User: How does this 63-residue minibinder sit on its target, bacterial Thioesterase-3?

Target: MDYLTEIKVRGYHADFYGHVNNARYLEFFEEDRWAQLESKIDLEQWARSGRVFLVVNINVNYRKAVGVGEHLLVSTVLEKVGNKSAVLRQEIVLKQSREVVADALVTFVVRDASGRAMVMEGELLADLGKIGMAADGS

Starting design: MSDEEWAEYFALMDMYVDLLDEAEELGMEDDPEYQQMFRELERQMQELMEDDAEQVIFFRFFQ

The predicted pose of the binder on its target:
């Protein structure tokens, strides 16, 4: 698997005690969500059609404290597709050991030009499929 | 989550996003009854998704 987002932990990521602040993990998750969208979906076409990607809910666990100088890898897969929403599974791991540092389930919708959440079908569903699905048993 | 739990979660999420859209259209985002309905749906979805999540955040899109 090729990761799109690698983060080297810098001093400004860490709190007074030298560990990554939990809010930073949310930013790292967001970085990869945009990397996936930008690399796999024609976002200019989405913008022209008035489509907006919106996060509705995040459920996150912070599993392991991380210090300055560590390297993190972020992954994003499509966990499940519902009717008007879908869920991404995201993980942050230590690059060297591959231990999970944080993980999240992220529920999103796509609003159309009228401001209404779209049904996940047709061309929209095909675009979302480019992100890649979670493997069985993962 | 089982397939059944996912189906219930997405049914609740459909109601939630429809309710958010409705409240925004009517200018009722801060109405106490709408607020109560948002909280109840959020509570039910949280119980289905992962009971032990360390942090749960909902975004209502009104701002």
């Amino acid at each position: 698997m090729d990761y799109l987002t690698e983060i080297k932990v810098r001093g400004y990521h860490a709190d007074f005690y030298g560990h990554v602040n939990n809010a930073r993990y949310l930013e790292f998750f967001e970085e990869d969500r945009w990397a996936q969208l930008e690399s796999k979906i024609d976002l200019e076409q989405w913008a022209r059609s008035g489509r907006v990607f919106l996060v509705v809910n995040i459920n996150v666990n912070y599993r392991k404290a991380v210090g300055v100088g560590e390297h993190l890898l972020v992954s994003t897969v499509l966990e499940k597709v519902g009717n008007k929403s879908a869920v991404l599974r995201q993980e942050i791991v230590l690059k060297q050991s591959r231990e999970v540092v944080a993980d999240a389930l992220v529920t999103f919708v796509v609003r159309d030009a009228s401001g209404r959440a779209m049904v996940m079908e047709g061309e929209l569903l095909a675009d979302l499929g480019k992100i890649g699905m979670a493997a069985d048993g993962s | 989550m089982s397939d059944e739990e996912w189906a219930e979660y997405f049914a609740l999420m459909d109601m939630y996003v429809d309710l958010l859209d409705e409240a925004e259209e009517l200018g009722m985002e801060d109405d106490p009854e709408y607020q109560q309905m948002f909280r109840e749906l959020e509570r039910q979805m949280q119980e289905l998704m992962e009971d032990d999540a360390e942090q749960v955040i909902f975004f209502r899109f009104f701002q």

Reply: Every structure and outcome here is predicted, and none is measured. The binder's strand, Glu54 to Phe59, pairs through backbone hydrogen bonds with the target strand spanning Val56 to Tyr62. Its first helix lays Trp6, Tyr9, Phe10 and Met13 across a target surface that includes Val87 and Thr107, while acidic side chains meet target Lys80, Lys84, Arg111 and Arg116.

User: How does binding change with aspartate in place of the binder's Glu25 and valine in place of Ile57?

Reply: Predicted binding stays about as is, so the starting design remains the best so far. Asp25 keeps the salt bridge to target Arg116, and Val57 keeps the backbone bonds to target Asn57 and Ile58. Both roles seem to tolerate a shorter side chain.

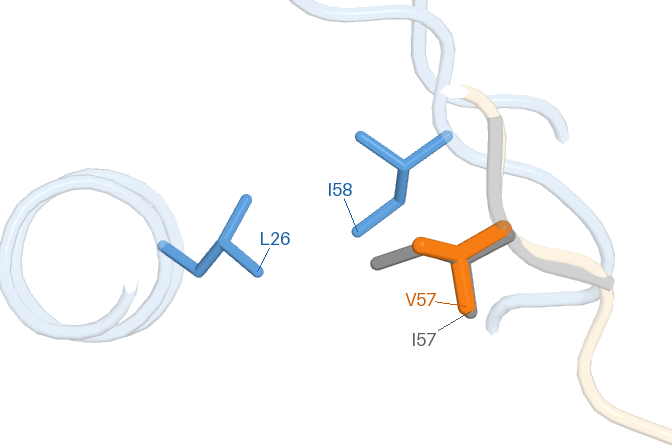
Valine in place of Ile57 near target Leu26 and Ile58, with the old side chain gray, the new one orange and target residues blue. These views use one predicted model apiece and draw its polar contacts as dashes; some don't hold up in repeat predictions, and the text doesn't count them.

User: Characterise the outcome of aspartate in place of Glu50 and leucine in place of Phe58.

Reply: Impaired binding is predicted. Position 50, previously free, only grazes target Asn61. Phe58 lay against target Asn57, whereas leucine shifts to target Val55 and Ile58. Binder Glu54 and Gln55 each lose a hydrogen bond, suggesting disturbed strand pairing.

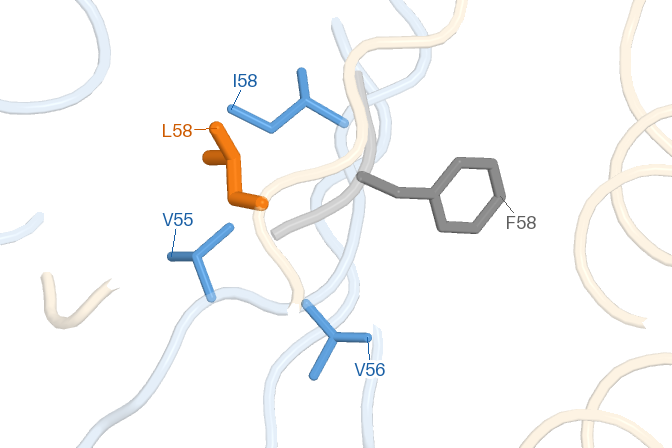
Leucine in place of Phe58 near target Val55, Val56 and Ile58, with the old binder laid onto the new pose.

User: Classify the candidate with tyrosine in place of Asp14 and methionine in place of the binder's Val56.

Reply: Strongly affinity-reducing, as modelled. Asp14 hydrogen-bonded to target Asn83 and Lys84, and Val56 rested on target Asn59. This candidate cannot be placed reliably, so its contacts offer no explanation.

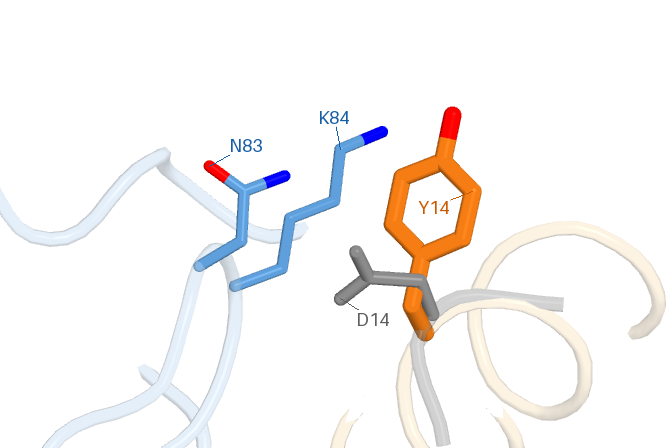
Tyrosine in place of Asp14 near target Asn83 and Lys84, with the variant laid onto the earlier design's pose.

User: What happens with glutamine in place of Asp14 and valine in place of Phe61?

Reply: They erode predicted binding. Gln14 still bonds to target Asn83 but loses the bond to target Lys84's backbone, which may suit the shorter aspartate. Neither residue at binder position 61 makes lasting contact, and the edits' effects cannot be separated.

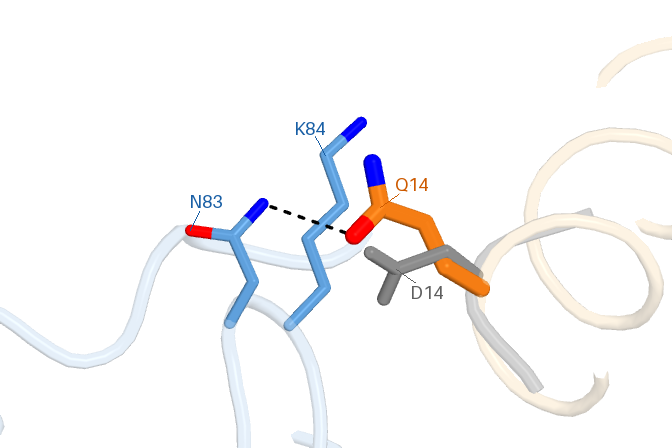
Glutamine in place of Asp14, beside target Asn83 and Lys84.

User: What is the outcome of isoleucine in place of Glu25 and lysine in place of Phe58?

Reply: Weaker computed binding. Ile25 touches target Arg116 but cannot keep the salt bridge, and Lys58 only brushes target Asn57, where the ring rested. Binder Glu54 and Gln55 also lose hydrogen bonds to target Tyr62, so either edit could be costly.

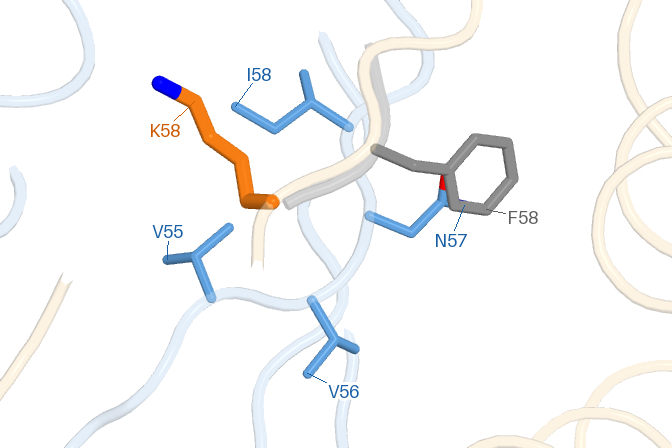
Lysine in place of Phe58 near target Val55 to Ile58, with the old binder laid onto the new pose.

User: How would you class asparagine in place of both Glu50 and Phe59?

Reply: Roughly neutral for predicted affinity, and not carried forward. Asn50 just reaches target Asn59. At binder position 59, asparagine gives up packing against target Val55 and Ile58, but keeps the backbone pairing with target Val56 and bonds to Val55's backbone. Binder Phe62 also settles onto that Val55, perhaps compensating.

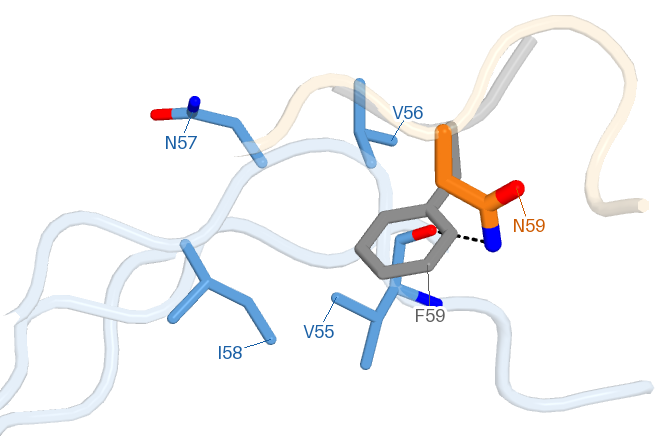
Asparagine in place of Phe59, alongside target Val55 to Ile58.

User: How do valine in place of Gln55 and tyrosine in place of Phe59 affect binding?

Reply: Modelled binding hardly changes, and neither is kept. The valine trades a hydrogen bond to target Tyr62 for packing against it, while Tyr59 reproduces the phenylalanine's contacts. Backbone pairing survives at both positions, which may explain the tolerance.

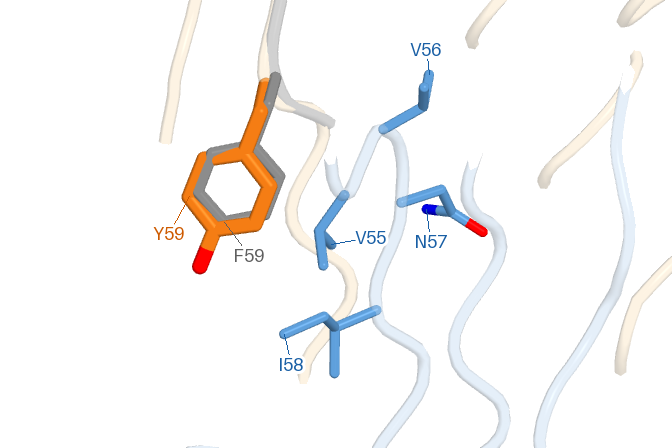
Tyrosine in place of Phe59, alongside target Val55 to Ile58.

User: Characterise tyrosine in place of Val17 with leucine in place of Phe58.

Reply: Greatly impaired binding is predicted. Tyr17 keeps valine's contact with target Val109 and adds Ala117, but binder Met13 and Tyr16 leave target Val56, as though the larger ring displaces the helix. Position 58 also loses its hold on target Asn57.

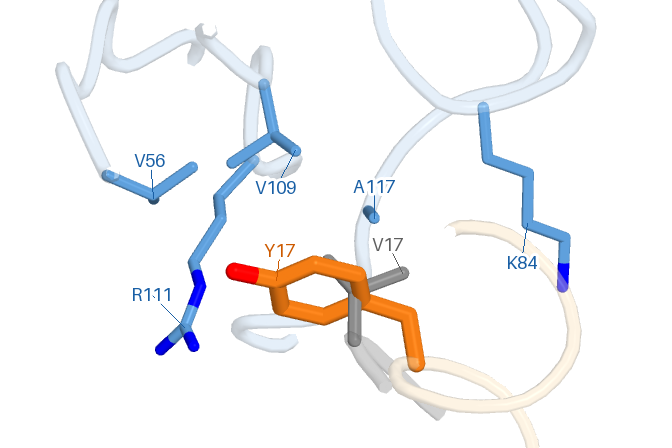
Tyrosine in place of Val17, among target Val56, Val109, Arg111 and Ala117.

User: Classify methionine in place of Trp6 with threonine in place of Phe58.

Reply: Affinity-reducing, by prediction. Tryptophan covered target Glu79, Lys80 and Val87, whereas methionine scarcely reaches Lys80, and binder Asp3 loses its salt bridge there. Thr58 swaps packing against target Asn57 for a hydrogen bond. The lost aromatic surface is a plausible cause.

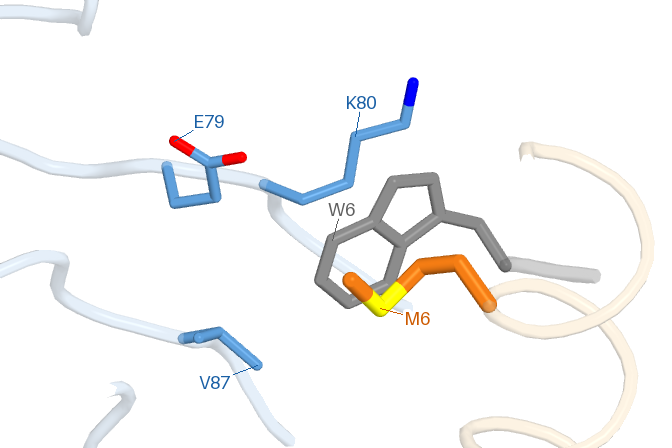
Methionine in place of Trp6, near target Glu79, Lys80 and Val87.

User: What do asparagine in place of Asp21 and leucine in place of Phe58 do?

Reply: They are expected to erode binding. Uncharged Asn21 loses the salt bridge to target Arg111 and the bond to Ala117's backbone. Leu58 moves from target Asn57 to Val55 and Ile58, and the strand's hydrogen bonds rearrange. A new salt bridge from binder Glu50 to target Arg63 apparently cannot compensate.

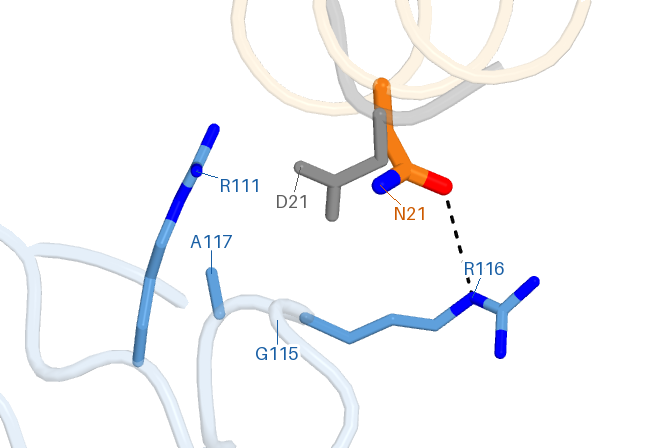
Asparagine in place of Asp21, near target Arg111, Gly115, Arg116 and Ala117.

User: What is the outcome of glutamine in place of Tyr16 and leucine in place of Phe58?

Reply: Severely impaired binding, as computed. Gln16 loses tyrosine's contact with target Val56, and Leu58 exchanges target Asn57 for Val55. Binder Tyr9 and Glu54 lose contacts too, suggesting that both helix and strand shift.

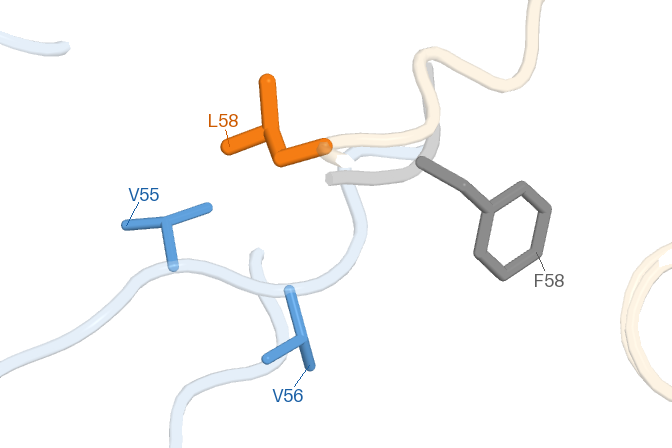
Leucine in place of Phe58 near target Val55 and Val56, with the old binder laid onto the new pose.

User: How would you class tyrosine in place of Trp6 with threonine in place of Phe10?

Reply: As reducing predicted affinity. Tyr6 keeps tryptophan's partners and adds a hydrogen bond to target Glu79. Thr10 touches target Gly82 and Asn83 but gives up Lys80, Val81 and Val87. That points to the missing phenylalanine, though no candidate isolates it.

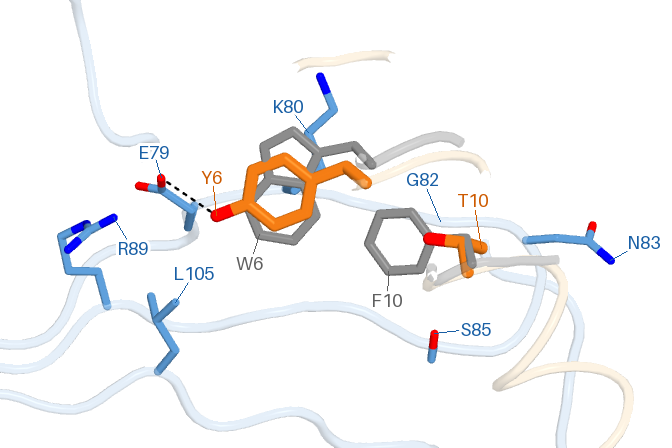
Tyrosine in place of Trp6 and threonine in place of Phe10, near target Glu79, Lys80, Gly82 and Asn83.

User: How does binding respond to leucine in place of Ala53 and tyrosine in place of Gln55?

Reply: It is predicted to weaken. Leu53 stays on target Asn59 and gains a backbone bond to Asn61, but Tyr55 loses glutamine's packing against target Val60 and its bond to Tyr62. Binder Glu54, between them, also loses hydrogen bonds, possibly through crowding.

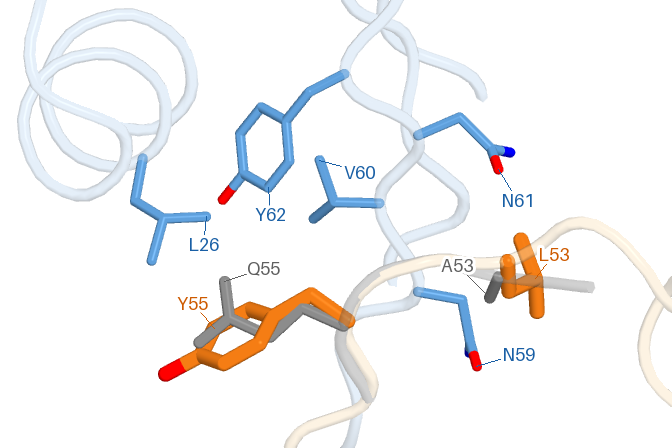
Tyrosine in place of Gln55 and leucine in place of Ala53, near target Leu26 and Asn59 to Tyr62.

User: Characterise aspartate in place of Trp6 with tyrosine in place of the binder's Val56.

Reply: Impaired binding, as modelled. Asp6 forms a salt bridge with target Lys80, but binder Asp3 loses its own, and tryptophan's contacts with target Glu79 and Val87 disappear. Tyr56 rests on target Asn59 as valine did, so lost packing at position 6 seems the likelier cost.

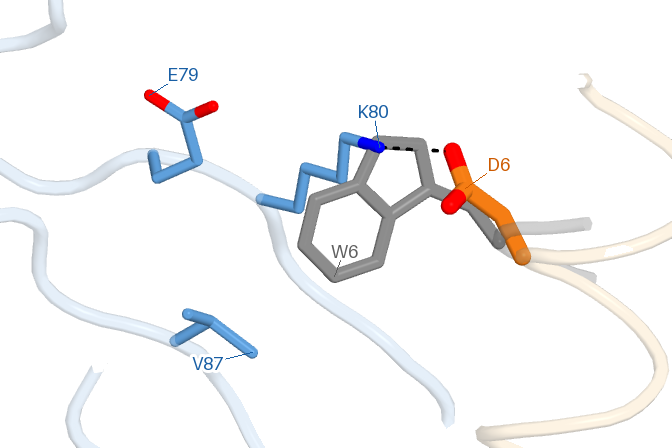
Aspartate in place of Trp6, near target Glu79, Lys80 and Val87.

User: Classify glutamate in place of Asp21 with tryptophan in place of Phe61.

Reply: Affinity-enhancing, by prediction, and this becomes the best design so far. Phe61 had no lasting contact, whereas Trp61 lies against target Leu54, Val56, Val109 and Arg111, although binder Tyr16 leaves that Val56. Position 21's salt bridge moves from target Arg111 to Arg116. Covering a largely hydrophobic patch with tryptophan's broad ring plausibly helps, but either edit may contribute.

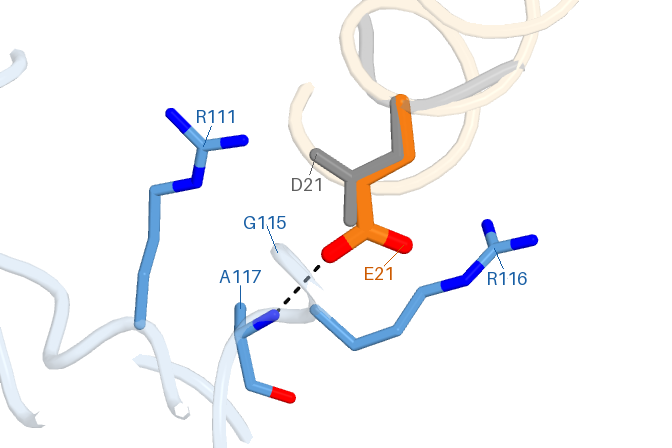
Glutamate in place of Asp21, near target Arg111, Gly115, Arg116 and Ala117.

User: On that design, what do valine in place of Ala53 and leucine in place of Phe58 do?

Reply: They erode computed binding and are dropped. Val53 loses alanine's contact with target Asn59, and Leu58 only skims target Val56 and Asn57. Binder Glu54 loses bonds to target Asn61 and Tyr62, again suggesting a loosened strand.

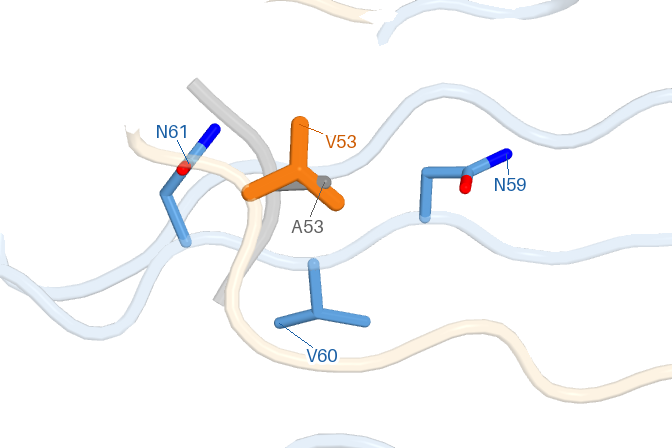
Valine in place of Ala53, near target Asn59, Val60 and Asn61.

User: What is the outcome of tyrosine in place of Asp52 and threonine in place of the binder's Val56?

Reply: Improved binding is predicted, so both join the best design so far. Asp52 hardly reached target Asn61, whereas Tyr52 bonds to it through its own backbone. Threonine, similar in shape to valine, keeps the packing against target Asn59 and adds a hydrogen bond. Either new bond could explain the gain.

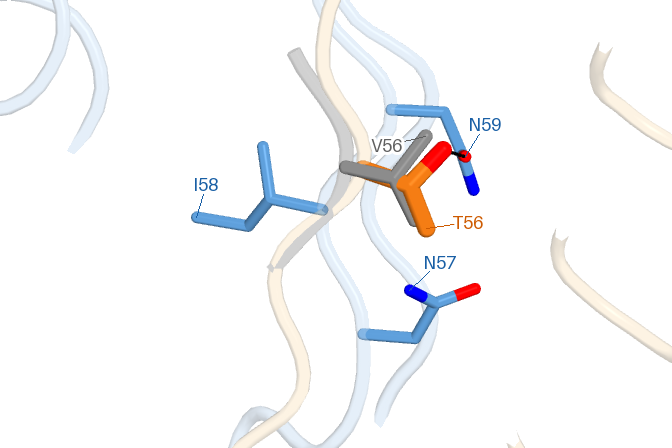
Threonine in place of binder Val56, beside target Asn57, Ile58 and Asn59.

User: Classify glutamine in place of Met13 with threonine in place of Phe58.

Reply: Affinity-reducing, as computed, so neither is kept. Polar Gln13 retains methionine's contact with target Thr107 but loses the hydrophobic Val56. Thr58 again trades packing against target Asn57 for a hydrogen bond, which seems not to repay the combined losses.

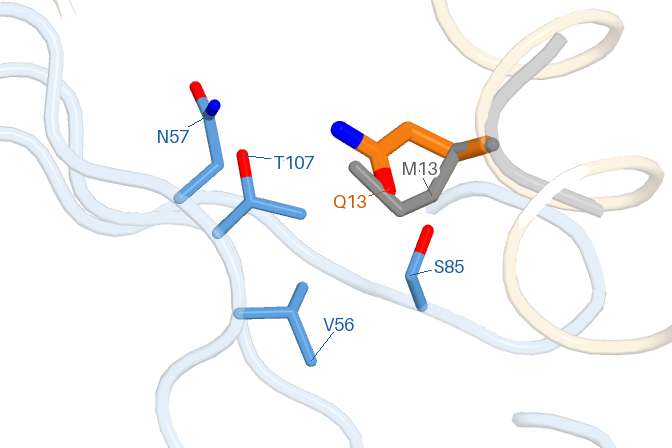
Glutamine in place of Met13, near target Val56, Asn57, Ser85 and Thr107.

User: Which design is best overall?

Reply: The one carrying Glu21, Tyr52, Thr56 and Trp61. It is predicted to bind far better than the start, and its interface is modelled with confidence.

Final design: MSDEEWAEYFALMDMYVDLLEEAEELGMEDDPEYQQMFRELERQMQELMEDYAEQTIFFRWFQ

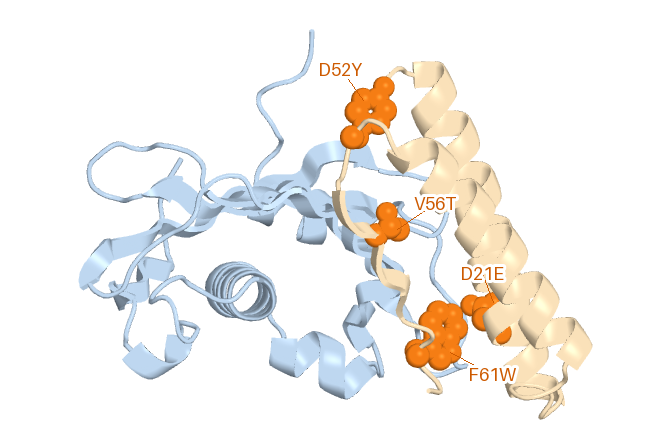
The whole final complex, with the target pale blue, the binder pale orange and side chains that differ from the start as orange spheres.

User: What does this target want from a binder?

Reply: The predictions favor a paired strand beside a helix bearing hydrophobic and acidic side chains. Since edits came in pairs, each positional preference is an inference.

On the binder's helix, they favor aromatic rings at 6 and 10 over target Lys80 and Val87, methionine at 13, aspartate at 14 for target Asn83 and Lys84, and a compact residue at 17. Acids belong opposite the target's lysines and arginines, with either length tolerated at 21 and 25.

Along the binder's strand and flanking loops, they favor intact backbone pairing, alanine at 53 and phenylalanine at 58. The gains come from Tyr52 with Thr56, bonding to target Asn61 and Asn59, and from Glu21 with Trp61, whose ring covers target Leu54, Val56 and Val109. Binder positions 55 and 59 allow some variety.

They disfavor stripping rings from the helix, removing its acidic charges, adding bulk at 17 or 53, and replacing Phe58, since every candidate without it fares worse.